# Editing a minibinder against a Nocardia META domain-containing protein

The target is a META domain-containing protein from Nocardia.

Target sequence: MQDSDLWGHRYVSSSVTENGRPRFLLRGTRITLWFVDETRRLSAHAGANTVMFEVDADSGVLKTRSPFSTVLSYPPEFADQDSWLTEFLLLAPTWTTTGDGTLILSDDRIRIELQQTADCP

Starting binder: DIYAGLTQEQAVKILVKVAERVPKDGSPVRRISADNPAYRKAFKEVAKELLGEDPDVVDIFMRVVLRKLAQ

Every structure and binding outcome here comes from computation rather than experiment.

## Round 1

Problem: Binder L15, in helix 1, and loop residue R30 both touch target F68, and R30 forms backbone hydrogen bonds with target P67 and S69. What do L15F and R30V do together?

Solution: The modelled interface deteriorates, so the starting binder remains the current lead. V30 keeps the backbone bonds, while F15 additionally reaches target M52, S69 and T70. The ring may crowd this patch, though either edit could be responsible.

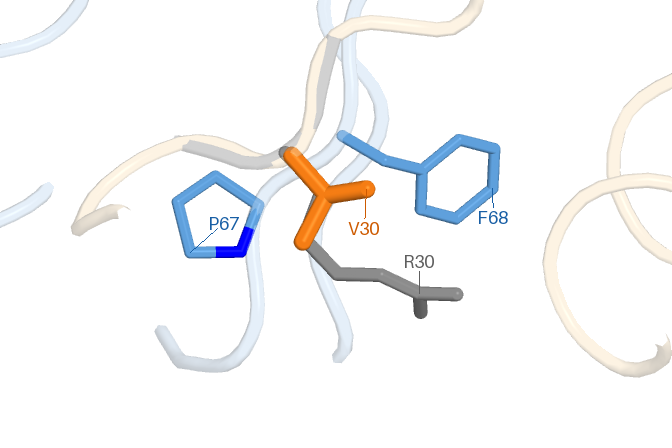
R30V beside target P67 and F68, with the old side chain gray, the new one orange and target residues blue. These views use one predicted model apiece and draw its polar contacts as dashes; only those that persist from model to model count as bonds in the text.

## Round 2

Problem: Binder R30 lies against target F68 and pairs with the neighboring backbone. What happens with R30F alone?

Solution: Predicted binding is much weaker, and no reliable bound arrangement emerges. A rigid aromatic ring here may disturb the backbone pairing.

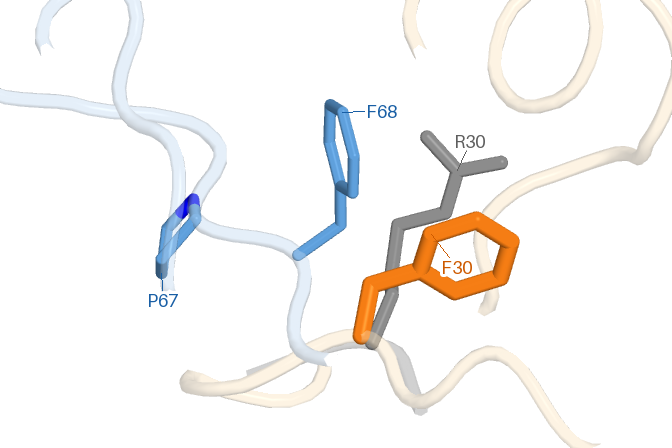
R30F with target P67 and F68.

## Round 3

Problem: Binder loop residue R31 touches target V71, and L69, in helix 3, touches target T50. How do R31E and L69K fare?

Solution: The variant is a poorer predicted binder. E31 still meets V71, but K69 has no stable partner and binder L66 leaves target T70. Charge at 69 may loosen helix 3, although that edit is not isolated.

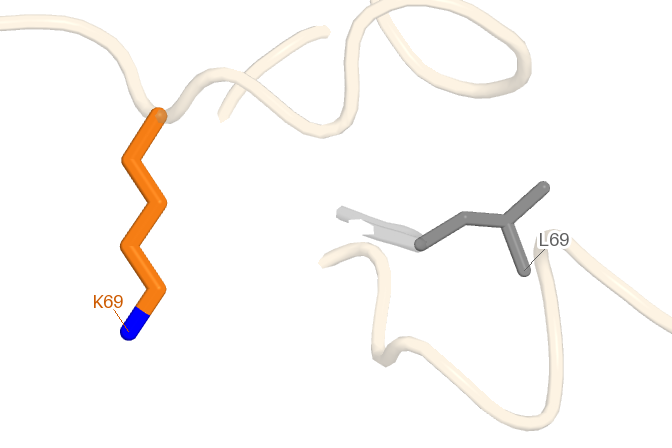
L69K, with the old binder overlaid on the new pose and no target residue near enough to draw.

## Round 4

Problem: Binder E20, in helix 1, forms a salt bridge with target R41. Does shortening it through E20D matter?

Solution: The edit is predicted to be harmless, but brings no clear gain and is not kept. D20 preserves the bridge, suggesting that either acid can reach.

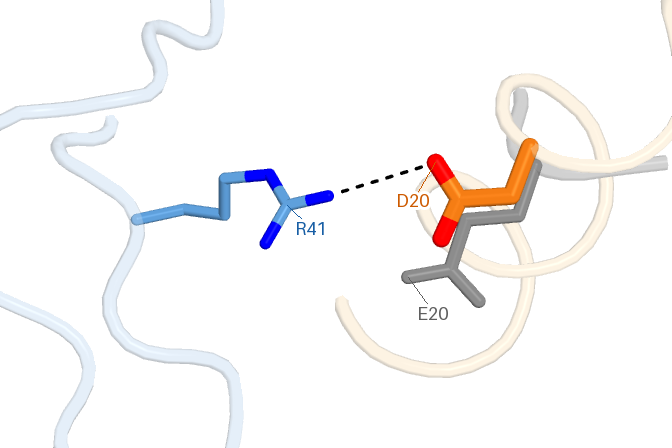
E20D with target R41.

## Round 5

Problem: In helix 1, binder E9 pairs with target R10 and touches W34, while binder L15 meets target F68. What follows from E9D and L15K?

Solution: The modelled interaction gets much weaker, with no convincing placement of the binder. Burying lysine's charge beside F68 is a plausible cause, though the shorter acid may contribute.

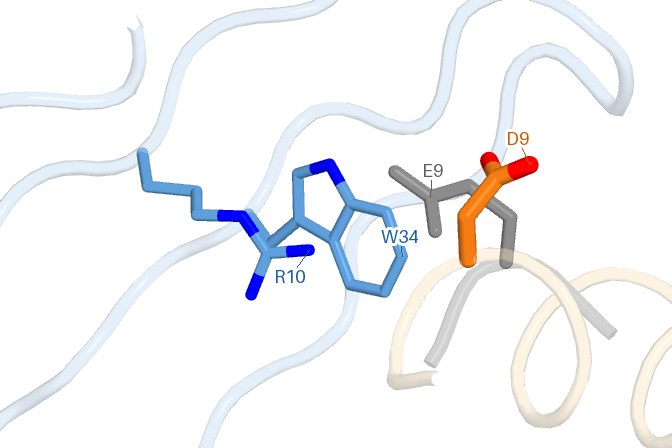
E9D overlaid on the earlier design's pose, with target R10 and W34.

## Round 6

Problem: Binder V12, in helix 1, nestles against target W34, V36 and M52, and binder loop residue V29 against target P67 and F68. What do the larger V12Y and V29I do?

Solution: Predicted binding is weaker. I29 keeps the same partners. Y12 adds contact with target R41 and a hydrogen bond to T39, but binder K13 loses its salt bridge to target E38. Tyrosine's bulk may shift the helix.

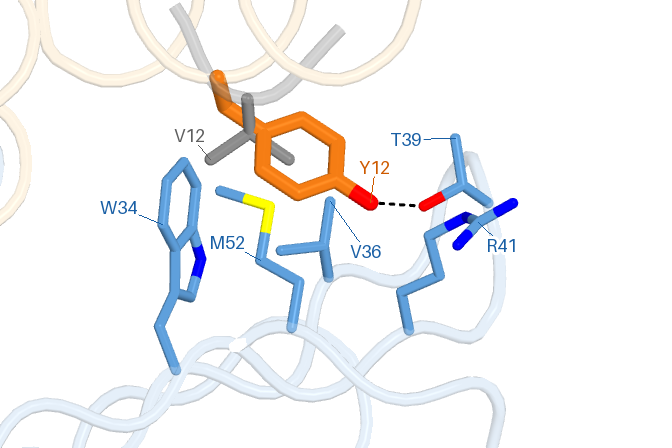
V12Y among target W34, V36, T39, R41 and M52.

## Round 7

Problem: Binder L15 touches target F68, and its helix neighbor V16 touches target T39 and R41. How does L15K fare with V16M?

Solution: The modelled interface deteriorates sharply, leaving no trustworthy pose. The parallel with round 5 points toward lysine at 15, although it is not tested alone.

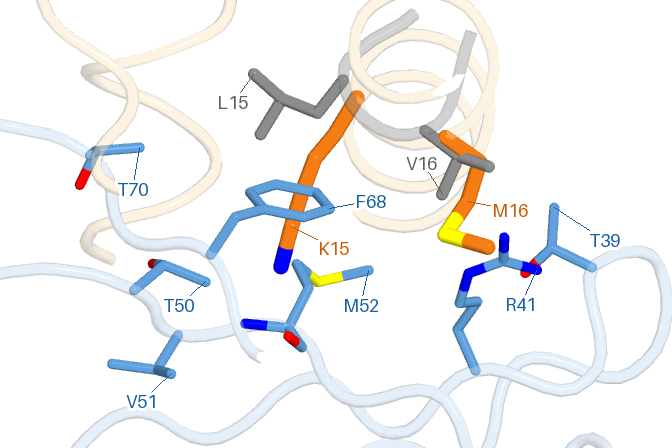
V16M and L15K overlaid on the earlier design's pose, with target T39, R41, T50, V51, M52, F68 and T70.

## Round 8

Problem: Binder A19, in helix 1, and loop residue R30 both rest against target F68. What is the effect of A19Q with R30E?

Solution: The pair is predicted to be harmful. Both residues still touch F68, and the backbone bonds at 30 persist, so the contacts do not explain the decline.

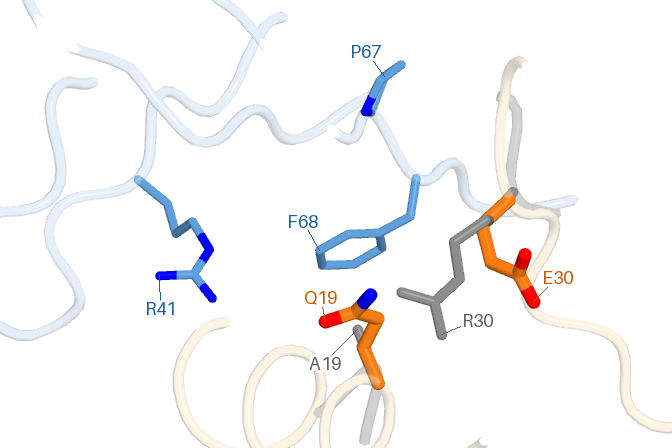
R30E and A19Q with target R41, P67 and F68.

## Round 9

Problem: Along helix 1, binder K13 forms a salt bridge with target E38, and binder V16 meets target T39 and R41. What about K13N with V16E?

Solution: The modelled interaction gets weaker. N13 makes no lasting contact, and E16 pairs with R41 while binder E20 loses that bridge. The new acid seems only to replace an existing interaction, leaving the E38 loss uncompensated.

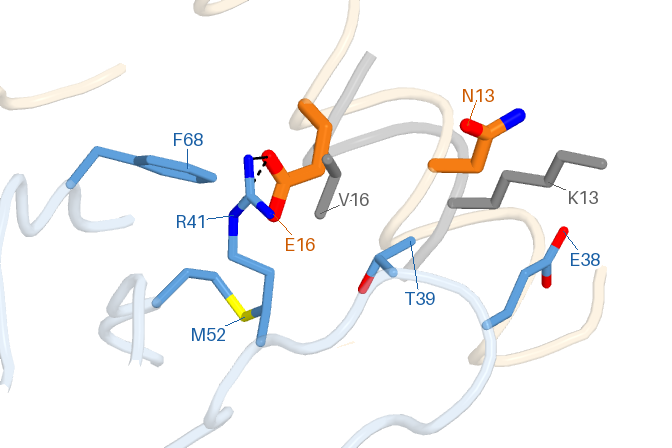
V16E and K13N with target E38, T39, R41, M52 and F68.

## Round 10

Problem: Binder V12 sits against target W34, V36 and M52, and binder L15 against target F68. How do V12R and L15Y perform?

Solution: This is a far poorer predicted binder, without a dependable pose. Larger, more polar side chains probably fit these hydrophobic surfaces badly, but their effects cannot be separated.

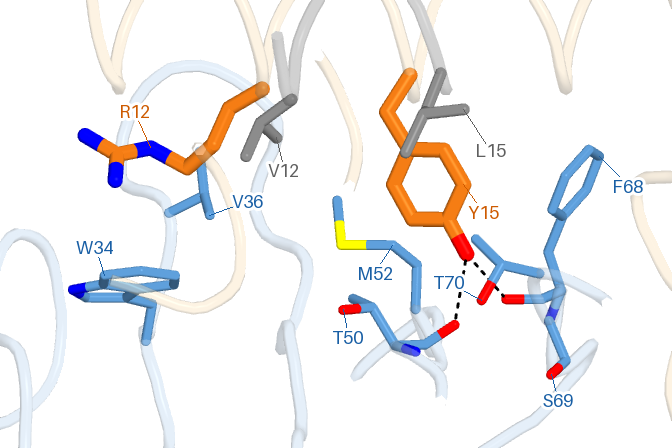
L15Y and V12R with target W34, V36, T50, M52, F68, S69 and T70.

## Round 11

Problem: Binder V16 contacts target T39 and R41. What does V16L, adding bulk without charge, do?

Solution: The modelled interface deteriorates. L16 also reaches target F68, but binder E20 loses its bridge to R41. As in round 9, a longer residue at 16 may interfere with that pairing.

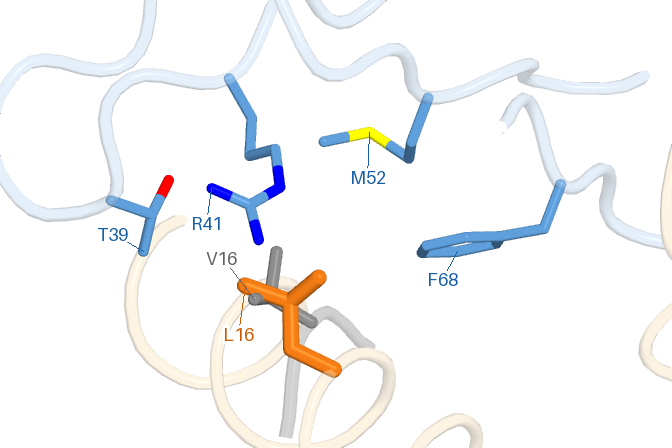
V16L with target T39, R41, M52 and F68.

## Round 12

Problem: Binder E9 bridges to target R10 and touches W34, while binder L15 leans on target F68. What results from E9L and L15G?

Solution: Predicted binding is stronger, and this variant becomes the current lead. L9 lies against target W34 and E38, while G15 only grazes F68. Binder V16 now meets F68, and the salt bridges from binder 9 and 13 disappear. Leucine's packing may outweigh these losses, though neither edit is isolated.

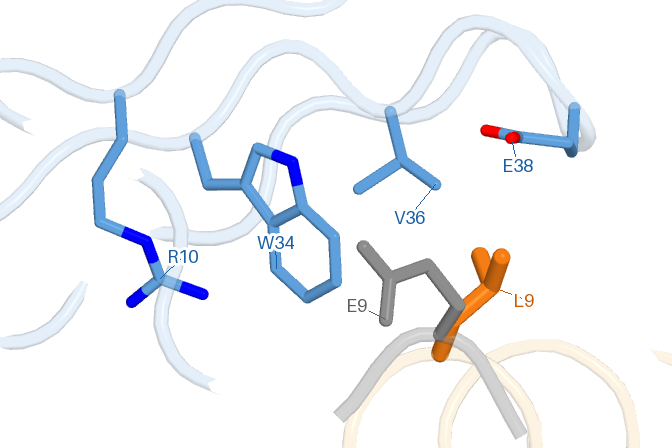
E9L with target R10, W34, V36 and E38.

## Round 13

Problem: In the current lead, L69 of helix 3 touches target T70 and makes a backbone hydrogen bond to target T50. How does L69F compare?

Solution: The edit is predicted to be very harmful. F69 keeps those interactions and adds target M52 and F68, while binder A70 loses target L72. The ring may push the helix end out of position.

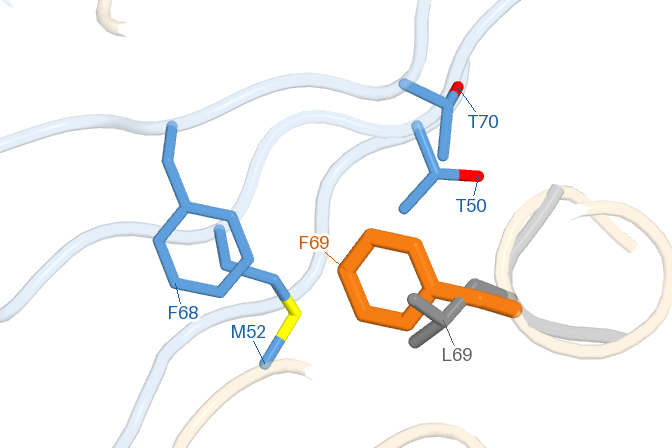
L69F with target T50, M52, F68 and T70.

## Round 14

Problem: In the binder loop, V29 contacts target P67, F68 and S69, while S33 just brushes target V71. What do V29Q and S33M change?

Solution: Predicted binding is far weaker. M33 gains contact with F68 and a backbone bond to S69, but Q29 disengages, and binder V16 and R30 lose F68. Removing valine's nonpolar anchor may let the loop rearrange.

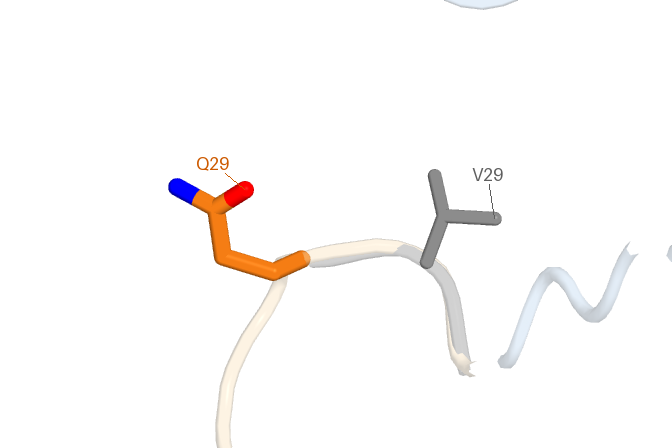
V29Q, with the old binder overlaid on the new pose and no target residue within drawing range.

## Round 15

Problem: Binder Q8, in helix 1, hydrogen-bonds to target R10 and touches W34. What does Q8L do?

Solution: The modelled interaction gets weaker. L8 keeps target W34 and reaches C120, but its side chain cannot hydrogen-bond to R10, which probably explains the cost.

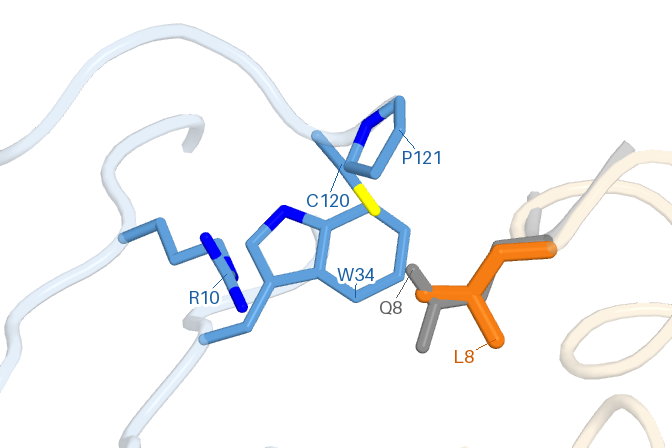
Q8L with target R10, W34, C120 and P121.

## Round 16

Problem: With binder Q8 still engaging target R10 and W34, how does the aromatic Q8F fare?

Solution: It gives a much poorer predicted binder. F8 touches target W34 and S43 without bonding to R10. Binder V12 loses W34, and binder A70 loses a backbone hydrogen bond to target H45. Bulk seems to compound the missing polar interaction.

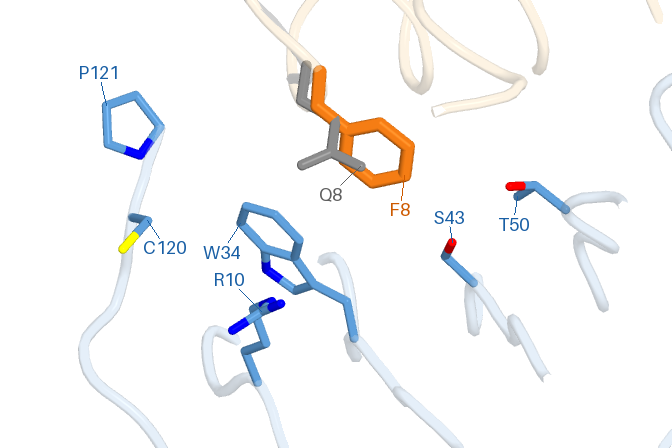
Q8F with target R10, W34, S43, T50, C120 and P121.

## Round 17

Problem: Binder L66, in helix 3, makes only glancing contact with target T70. What happens with L66F?

Solution: The modelled interface improves, and L66F joins the current lead. F66 spreads across target T70, V71 and L72, apparently filling space that leucine leaves open. The gain comes despite a lost salt bridge between binder K24 and target E54.

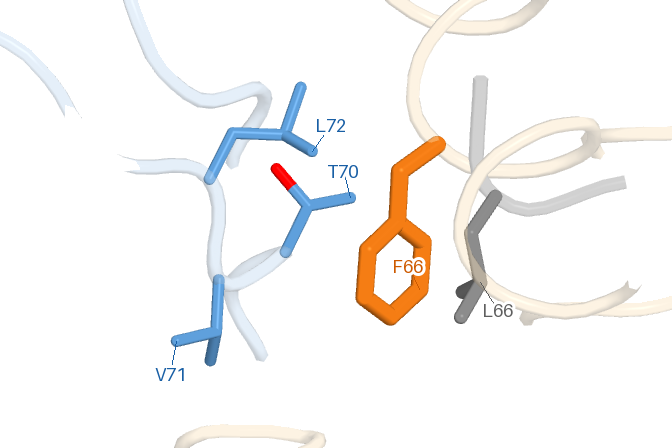
L66F with target T70, V71 and L72.

## Round 18

Problem: Binder G15 scarcely reaches target F68, and binder loop residue D54 has no regular target partner. What do G15L and D54S do?

Solution: The pair is predicted to be helpful and is kept. L15 again rests on F68, while S54 remains unengaged and binder V12 loses target M52. Restored packing and leucine's helix preference are likely reasons, although D54S may contribute indirectly.

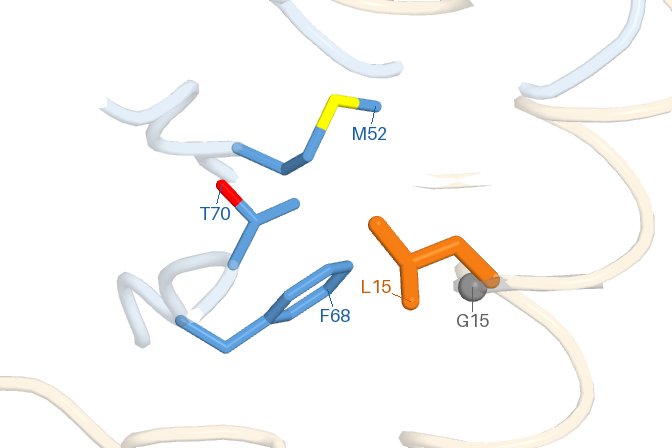
G15L with target M52, F68 and T70.

## What this target wants

The best design overall comes from round 18 and is a far better predicted binder than the start. It carries E9L, D54S and L66F, with leucine restored at 15.

Final binder: DIYAGLTQLQAVKILVKVAERVPKDGSPVRRISADNPAYRKAFKEVAKELLGESPDVVDIFMRVVFRKLAQ

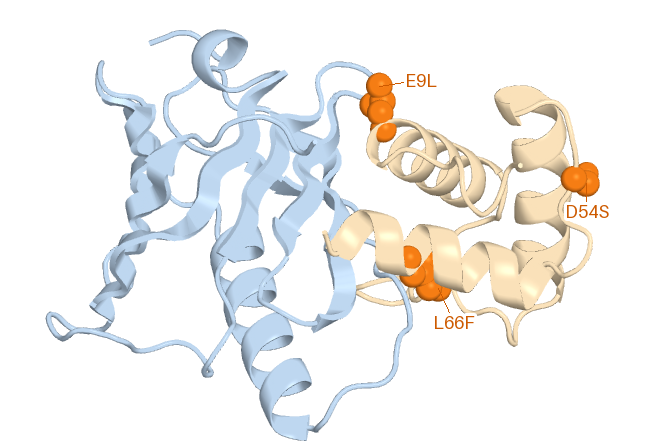
The final complex, with the target pale blue, the binder pale orange and side chains that differ from the start as orange spheres.

On binder helix 1, the predictions favor hydrogen-bonding Q8 beside target R10, nonpolar L9 and compact V12 against target W34, and L15 against target F68. They also favor a small V16 and either acid at binder 20, paired with target R41.

In the binder loop, they favor nonpolar V29 and I32 on target F68, with the backbones of R30 and I32 bonded along target P67 to S69. On helix 3, they favor aromatic F66 across target T70 to L72, and leucine at 69 beside target T50.

The predictions argue against phenylalanine at binder 8, 30 or 69 and longer side chains at 16. Less certainly, because the edits come in pairs, they disfavor charge at 12, 15 or 69, aromatic rings at 12 or 15, and a polar residue at 29. Extra contact alone does not ensure stronger predicted binding, especially when it displaces an existing interaction.